# A minibinder for a Brassicaceae MATH domain-containing protein

The target is a MATH domain-containing protein from Brassicaceae.

Target sequence: MEDQKQTSFTFEIDNFSDKEAVISSPTFSSGGCKWYVKVYPKGDLVDDHLSLYLYVANPESLRLGWKRRASFSFALLNESGKELFRTVELSCILFCAQFSSWGLPKALPLKKLQEKGFLEKNKLRVKVEVKVVEVVDQGDVTGKETYDYNGFQVLYIKISSYH

Starting binder: DILEEFWDNLERQLWEQLSAIAKRHGLSKRELKRLFKKKSSKLYSQFLLIVAARFAGGDDDDSEDAILVAINDDIQEHMIQIVASVERRFDQ

Computed backbone of the complex, before any changes:
């Protein structure tokens, strides 16, 4: 029942100039999967760029060995919904328990947000476009071990000797 | 470029996963930074080797996109093993 069509989701962040902590979007659906976006208004691990990430929603509720393969990109919109900026696409990215989020730490320089249109009425308008190309609801665990990561089990394969 | 984006994501996620281990096992901030520097350096070396091998050893018919996907999938697996190795040292 996999639907590979592209989904577009738009949300707004009010009072953007006052935001310093990470912001989560509402959850949305694409390809039968639930997702959300995190926005770092002052950057994540950088301090001069807007950071944007796509997250698999509630990964702790998914069955062991789950995978999602998706292509995605972001756009920043003006008040009328016109795209002022669009990121590169991250194509065919594999999401799994250990990599439940992907994105762009350096999506756009913060100084560029001061240009006309980006922060009209002190709101940042973000669109994400997602195309889910593969869904694995439960993976093969044969020959794999697990460890606890943030309250859920993740799979790994032993390589040579562990230290 | 796309490889830089892959690396930036891997570095971010390595920090997050090692931070979770540090919280569970009571590592100081200084100990976490030292662990991260060591494992980040190891992972970056592995990343460069994977990039070189995939571009050198790929089928002549493979698209650049297919090669990039394979690189990112390969390095994800290497990072999983690094983090698992760190976790197991604290459980011994």
């Amino acid at each position: 029942m996999e639907d590979q069509k592209q989904t577009s989701f738009t949300f707004e962040i009010d009072n953007f100039s006052d935001k310093e902590a990470v912001i989560s979007s509402p959850t949305f659906s694409s390809g039968g999967c639930k997702w959300y976006v995190k926005v770092y208004p002052k950057g994540d691990l950088v301090d001069d760029h807007l950071s944007l990430y796509l997250y698999v929603a509630n990964p702790e509720s998914l069955r062991l060995g789950w995978k999602r393969r998706a292509s995605f990109s972001f756009a920043l919109l003006n008040e009328s919904g016109k795209e002022l900026f669009r990121t590169v696409e991250l194509s065919c990215i594999l999401f799994c328990a250990q990599f439940s989020s992907w994105g762009l730490p350096k999506a756009l320089p913060l100084k560029k947000l001061q240009e006309k249109g980006f922060l009209e009425k002190n709101k940042l308008r973000v669109k994400v476009e997602v195309k889910v190309v593969e869904v694995v609801d439960q993976g093969d665990v044969t020959g794999k071990e697990t460890y606890d990561y943030n309250g859920f089990q993740v799979l790994y394969i032993k390589i040579s000797s562990y230290h | 470029d796309i490889l830089e984006e892959f690396w930036d994501n891997l570095e971010r996620q390595l920090w997050e996963q090692l931070s979770a281990i540090a919280k569970r096992h009571g590592l100081s901030k200084r100990e976490l930074k030292r662990l991260f520097k060591k494992k980040s350096s190891k992972l970056y070396s592995q990343f460069l080797l994977i990039v070189a091998a995939r571009f050198a050893g790929g089928d002549d018919d493979d698209s650049e996109d297919a090669i990039l996907v394979a690189i990112n999938d390969d390095i994800q697996e290497h990072m999983i093993q690094i983090v698992a190795s760190v976790e197991r040292r604290f459980d011994q």

Every structure and binding outcome described here was predicted by computation, not measured.

## Helices 1 and 3 along the target's face

The first variant made the binder changes Q76L, Q81E and R89E. In helix 3, Gln76 hydrogen-bonded to the target's Leu94 backbone and packed on Phe99 and Trp102. Gln81 bonded to the target's Ile157 backbone and touched Lys158 and Ile159, while Arg89 had no steady partner. The changes were predicted to destabilize the complex, so the starting design remained the running best. The binder shifted, and neither glutamate held a contact. Leu76 kept the packing, but its hydrocarbon side chain could not hydrogen-bond, a likely cost.

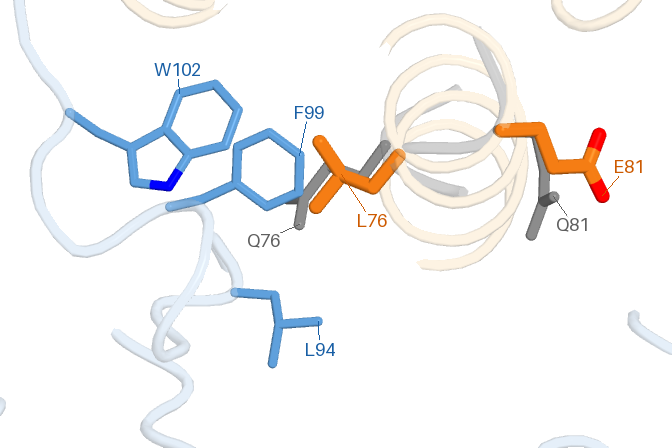
Q76L and Q81E near the target's Leu94, Phe99 and Trp102, with the old binder overlaid on the new pose, old side chains gray, new ones orange and target residues blue. Throughout, dashed lines are the polar contacts of just the one model drawn; the text counts only contacts that most of the models share.

E5I and Q76G changed Glu5 in helix 1, which lay against the target's Leu104, and the same Gln76. They were predicted to destabilize the complex greatly. Ile5 added contact with the target's Leu90, but Gly76 only grazed Phe99. Losing both packing and a hydrogen bond probably outweighed that gain.

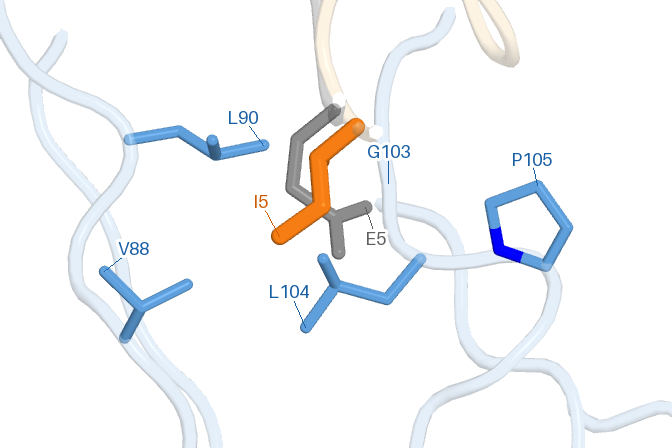
E5I beside the target's Val88, Leu90 and Leu104.

Next came R12I and A84L. Arg12 packed on the target's Leu45 and Tyr53 and hydrogen-bonded to Ser101's side chain and backbone, while Ala84 rested on Tyr147 and Tyr156. Severe destabilization was predicted, with no reliable placement of the binder. Isoleucine lacks arginine's reach and hydrogen-bond donors, though leucine might also have crowded the tyrosines.

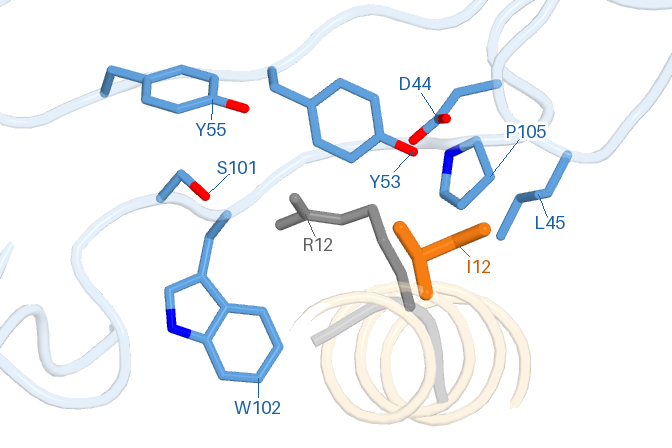
R12I among the target's Leu45, Tyr53 and Ser101.

R24I and I80V altered Arg24, which brushed the target's Asp148 and Asn150, and Ile80, which packed on Gln98, Phe99 and Tyr156. This pair was predicted to destabilize the complex sharply. Ile24 found no partner, Val80 lost the target's Tyr156, and binder Gln81 lost its hydrogen bond. The shorter valine may have loosened this end of helix 3.

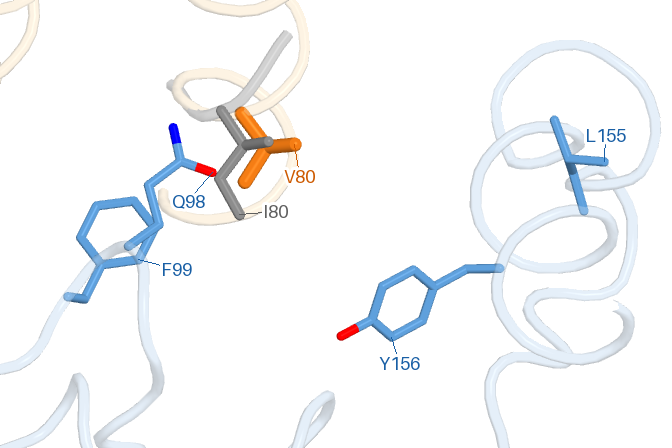
I80V near the target's Gln98, Phe99 and Tyr156.

R12Y and Q81N replaced the arginine bonded to the target's Ser101 and the glutamine bonded to Ile157. The prediction was a much less stable complex with no trustworthy pose. Tyrosine's rigid, neutral ring probably could not reproduce the bonds of a flexible arginine, although Asn81 may have contributed.

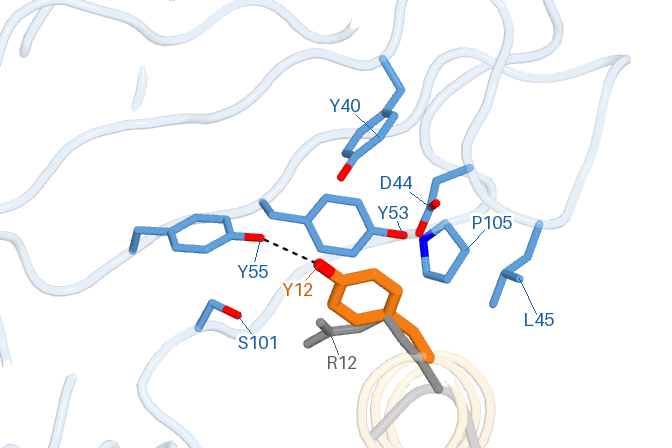
R12Y near the target's Asp44, Tyr53 and Ser101.

## Around the target's Trp102

Another variant combined N9G, N72Q and Q81F. Asn9 and Asn72 both touched the target's Trp102, Asn9 also bonded to the Gly103 backbone, and Gln81 held Ile157. These changes were predicted to stabilize the complex, and all were carried into a new running best. Gly9 made only faint contact and Phe81 nothing steady, but the longer Gln72 hydrogen-bonded to the target's Ser91 and Cys92 backbone. Binder Phe6 and Leu10 now packed on Trp102, and Arg12 formed a salt bridge with the target's Asp44. Those last gains had also appeared in the first variant, so Gln72's bonds were a plausible difference, though no change was isolated.

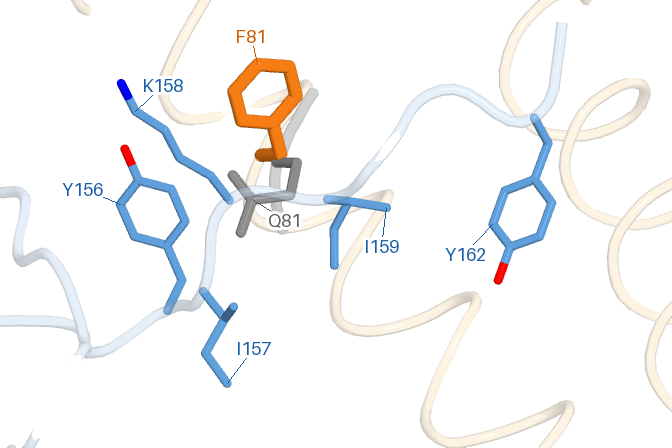
Q81F near the target's Ile157, Lys158 and Ile159.

E5T and H78R changed Glu5, now against the target's Val88 and Leu104, and His78, against Ile159 and Tyr162. They were predicted to destabilize the complex heavily, leaving the pose uncertain. Threonine, like the isoleucine tried earlier, branches close to the backbone and suits helices less than glutamate, which may have mattered.

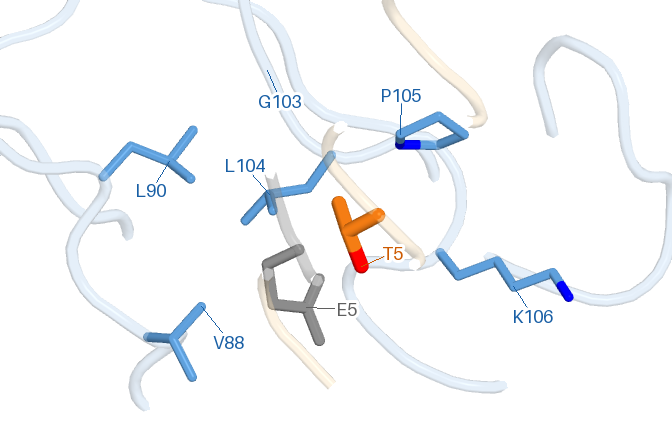
E5T beside the target's Val88 and Leu104.

R12L came with Q76E. Arg12 by then also reached the target's Tyr55 and Pro105, and Gln76 still bonded to Leu94. A large loss of stability was predicted, and no dependable pose emerged. Leucine offers no polar group, and glutamate, despite sharing glutamine's shape, cannot ordinarily donate a hydrogen bond to a backbone carbonyl. Either loss could have been responsible.

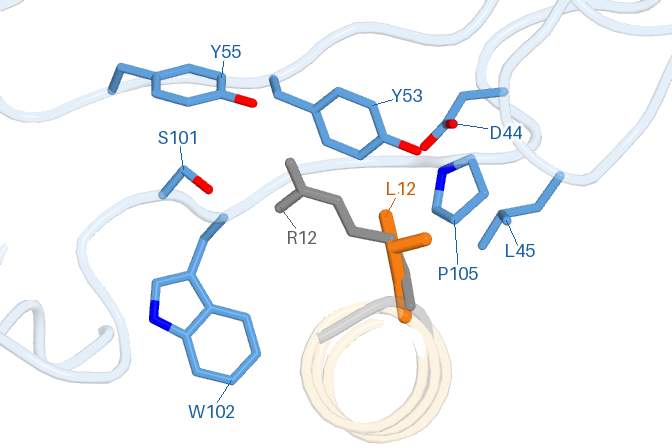
R12L, overlaid on the earlier pose, near the target's Asp44, Tyr55 and Ser101.

## The edges of the interface

D73E and H78R changed Asp73, salt-bridged to the target's Arg69, and His78, which lay on Ile159 and Tyr162. The pair was predicted to destabilize the complex. Glu73 kept the bridge, while Arg78 touched Ile159 but lost Tyr162. The missing ring contact or the more flexible acid may have been the cost.

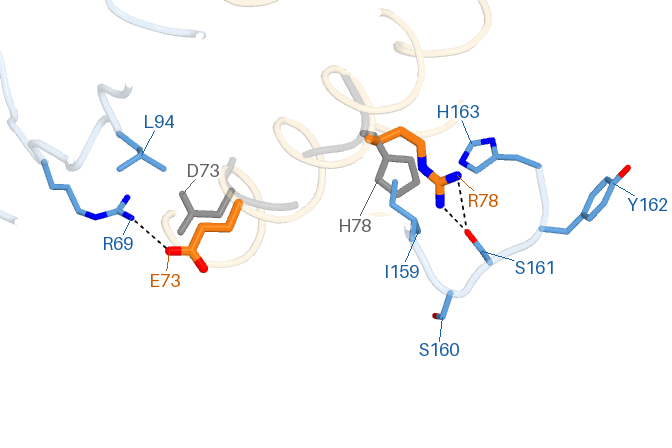
H78R and D73E with the target's Arg69, Ile159 and Tyr162.

R24A and R88H replaced arginines that only skimmed the target's Asn150 and Tyr156, respectively. Marked destabilization was predicted. The binder moved, leaving Ala24 faintly touching the target's Val88 and Leu90, and His88 without a partner. Binder Arg12 lost its bond to the Ser101 backbone, and Gln17 lost contacts with the target's Gln98. The arginines' own slight contacts did not explain this shift.

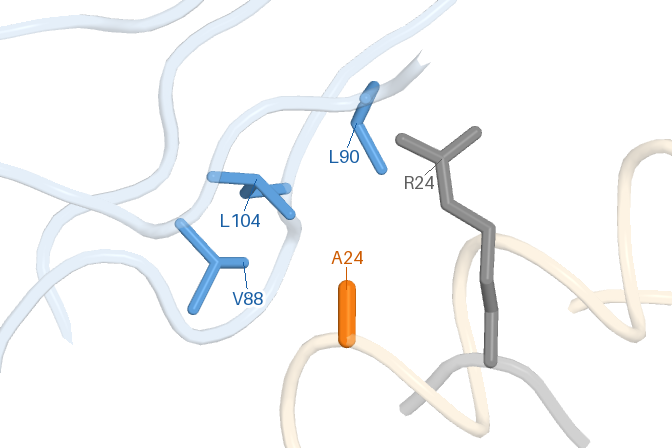
R24A near the target's Val88 and Leu90, with the old binder overlaid on the new pose.

## Along the target's Gln98 and Phe99

Q13N and E87D each shortened a side chain by one carbon. Gln13 packed on the target's Phe99 and bonded to the Ser101 backbone, while Glu87 grazed Asp148. The variant was predicted to stabilize the complex and became the running best, with both changes retained. Asn13 kept the same interactions, Asp87 had no steady contact, and binder Gln17 lost some of its hold on the target's Gln98. The contacts showed no clear gain, though a less flexible amide or reduced repulsion from Asp148 might have helped.

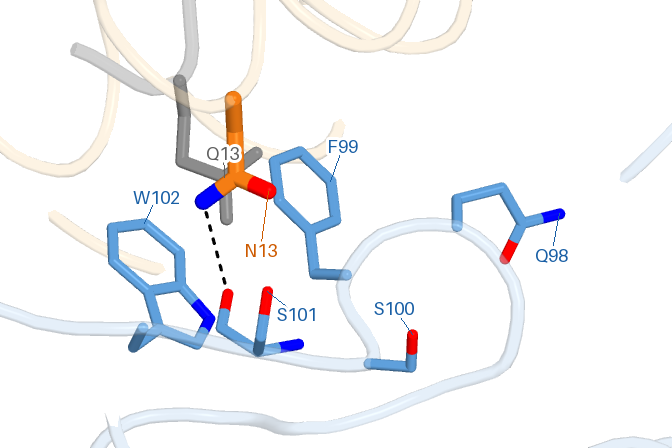
Q13N beside the target's Phe99 and Ser101.

L10T, N13S and E77H followed. Leu10 packed on the target's Phe99 and Trp102, Asn13 bonded to Ser101, and Glu77 brushed Lys158. Together they were predicted to destabilize the complex severely, and the binder could not be placed reliably. Threonine probably covered the rings poorly, and serine may have been too short to bond as the amides had.

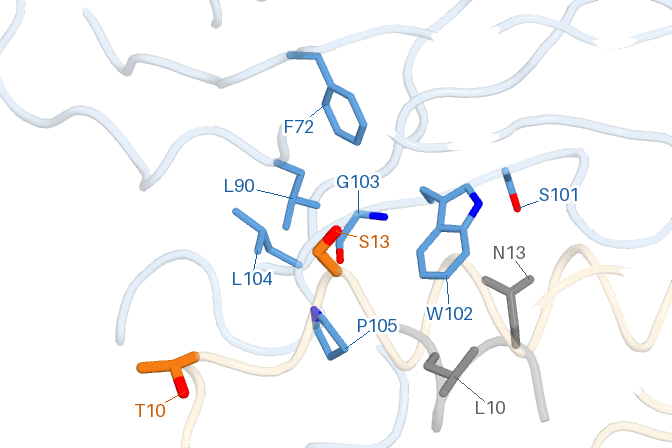
N13S and L10T, overlaid on the earlier pose, near the target's Ser101 and Trp102.

D73E was next paired with F81Q, lengthening the partner of the target's Arg69 and restoring glutamine where Phe81 had no steady contact. Predicted stability fell. The salt bridge survived, but Gln81 did not recover its original contacts. The pose shifted and Gln76 lost its bond to the target's Leu94, a possible cause.

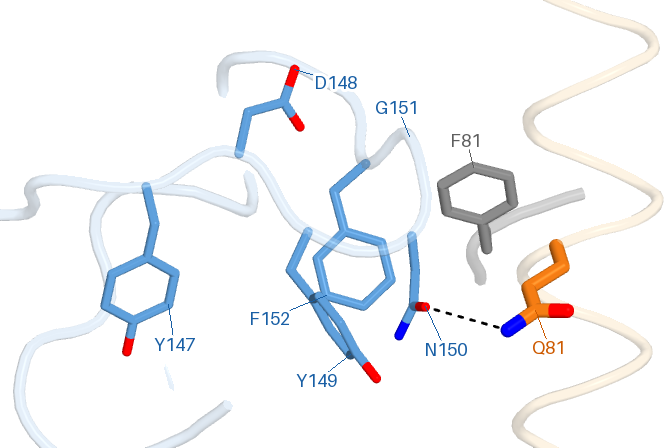
F81Q near the target's Tyr147, Asp148 and Tyr149.

Q46V, E77Q and I80N involved Gln46 in helix 2, which had no steady partner, Glu77, which skimmed the target's Lys158, and Ile80, on Gln98, Phe99 and Tyr147. This variant was predicted to destabilize the complex. In a shifted pose, Val46 remained unengaged and Gln77 met the target's Tyr147, but Asn80 kept only Gln98. A small polar residue probably suited the aromatic surface less well than isoleucine.

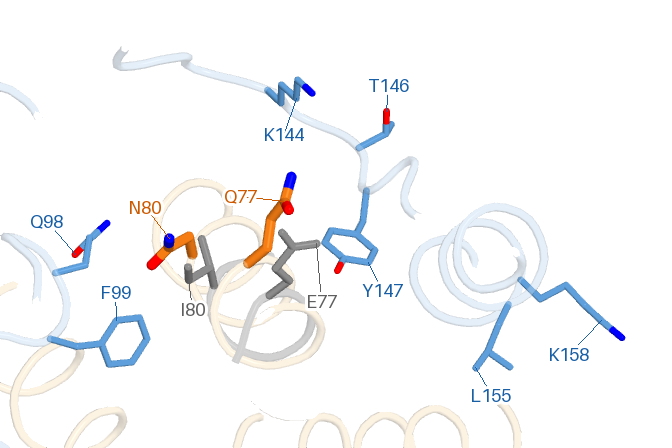
I80N and E77Q near the target's Gln98, Phe99 and Tyr147.

Q17H and A20E changed Gln17, bonded to the target's Gln98 backbone, and Ala20, which had no lasting contact. Predicted stability was essentially unchanged, and the running best stayed. His17 preserved the bond and added packing on Gln98, while Glu20 touched the target's Asn150. These extra contacts apparently brought little net benefit.

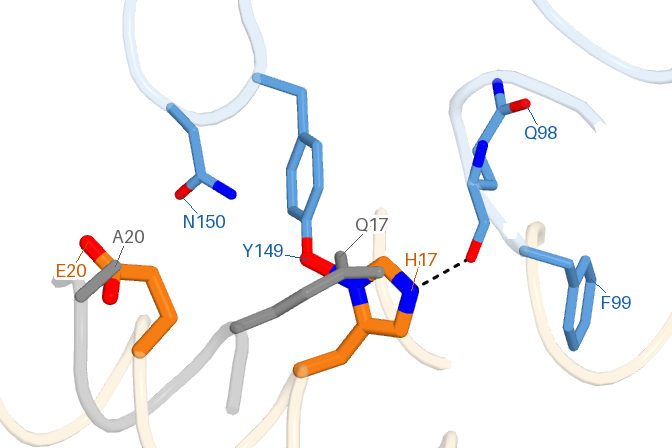
Q17H and A20E beside the target's Gln98 and Asn150.

R54W and Q76W replaced Arg54, unengaged in helix 2, and Gln76, which held the target's Leu94, Phe99 and Trp102. The complex was predicted to be far less stable, with no credible pose. Tryptophan at position 76 was probably too bulky to fit and bond as glutamine did, though Trp54 could not be excluded as a cause.

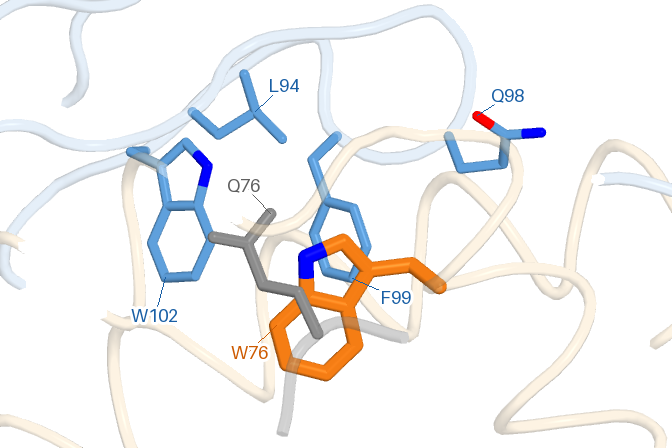
Q76W, overlaid on the earlier pose, among the target's Leu94, Phe99 and Trp102.

A53R and D73E changed Ala53, which grazed the target's His163, and the aspartate paired with Arg69. They were predicted to destabilize the complex. Arg53 only brushed the target's Tyr162, and Glu73 again kept the bridge. Every variant carrying D73E had fared worse, suggesting that the shorter acid fitted better, although it was never changed alone.

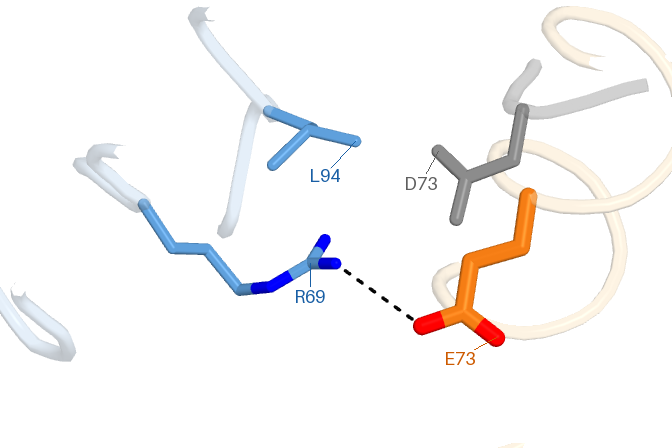
D73E with the target's Arg69 and Leu94.

## The whole interface

The best design overall carried N9G, Q13N, N72Q, Q81F and E87D. Its modelled interface was confident, and its complex was predicted to be far more stable than the starting one.

Final binder: DILEEFWDGLERNLWEQLSAIAKRHGLSKRELKRLFKKKSSKLYSQFLLIVAARFAGGDDDDSEDAILVAIQDDIQEHMIFIVASVDRRFDQ

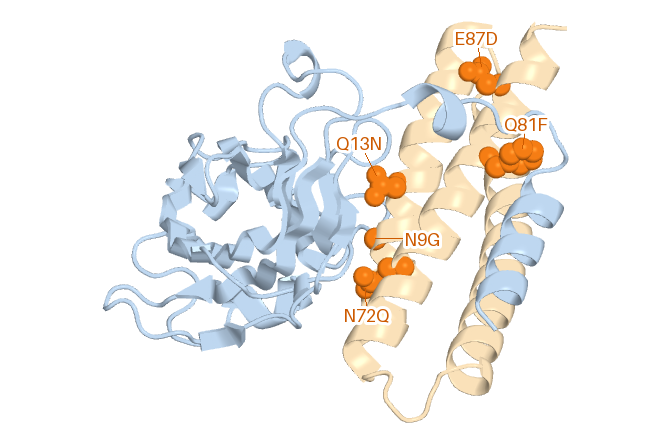
The final complex, with the target pale blue, the binder pale orange and side chains that differ from the start as orange spheres.

The predictions favored hydrophobic cover for the target's Phe99 and Trp102, supplied by binder Phe6, Leu10, Met79 and Ile80. Around that patch, they favored polar side chains of suitable length: Asn13, Gln17, Gln72 and Gln76 bonded to the target's backbone at Ser101, Gln98, Ser91 and Leu94, respectively. Binder Arg12 combined packing on the target's Leu45 and Tyr53 with bonds to Tyr55 and Ser101, and Asp73 supplied a short acid for the target's Arg69.

Because changes always came in groups, these preferences remained inferences. The predictions argued against replacing binder Arg12 or Gln76, shrinking Leu10 or Ile80, lengthening Asp73, or putting a beta-branched residue at position 5. They also favored leaving His78 and Arg24 alone, even though Arg24 made little direct contact.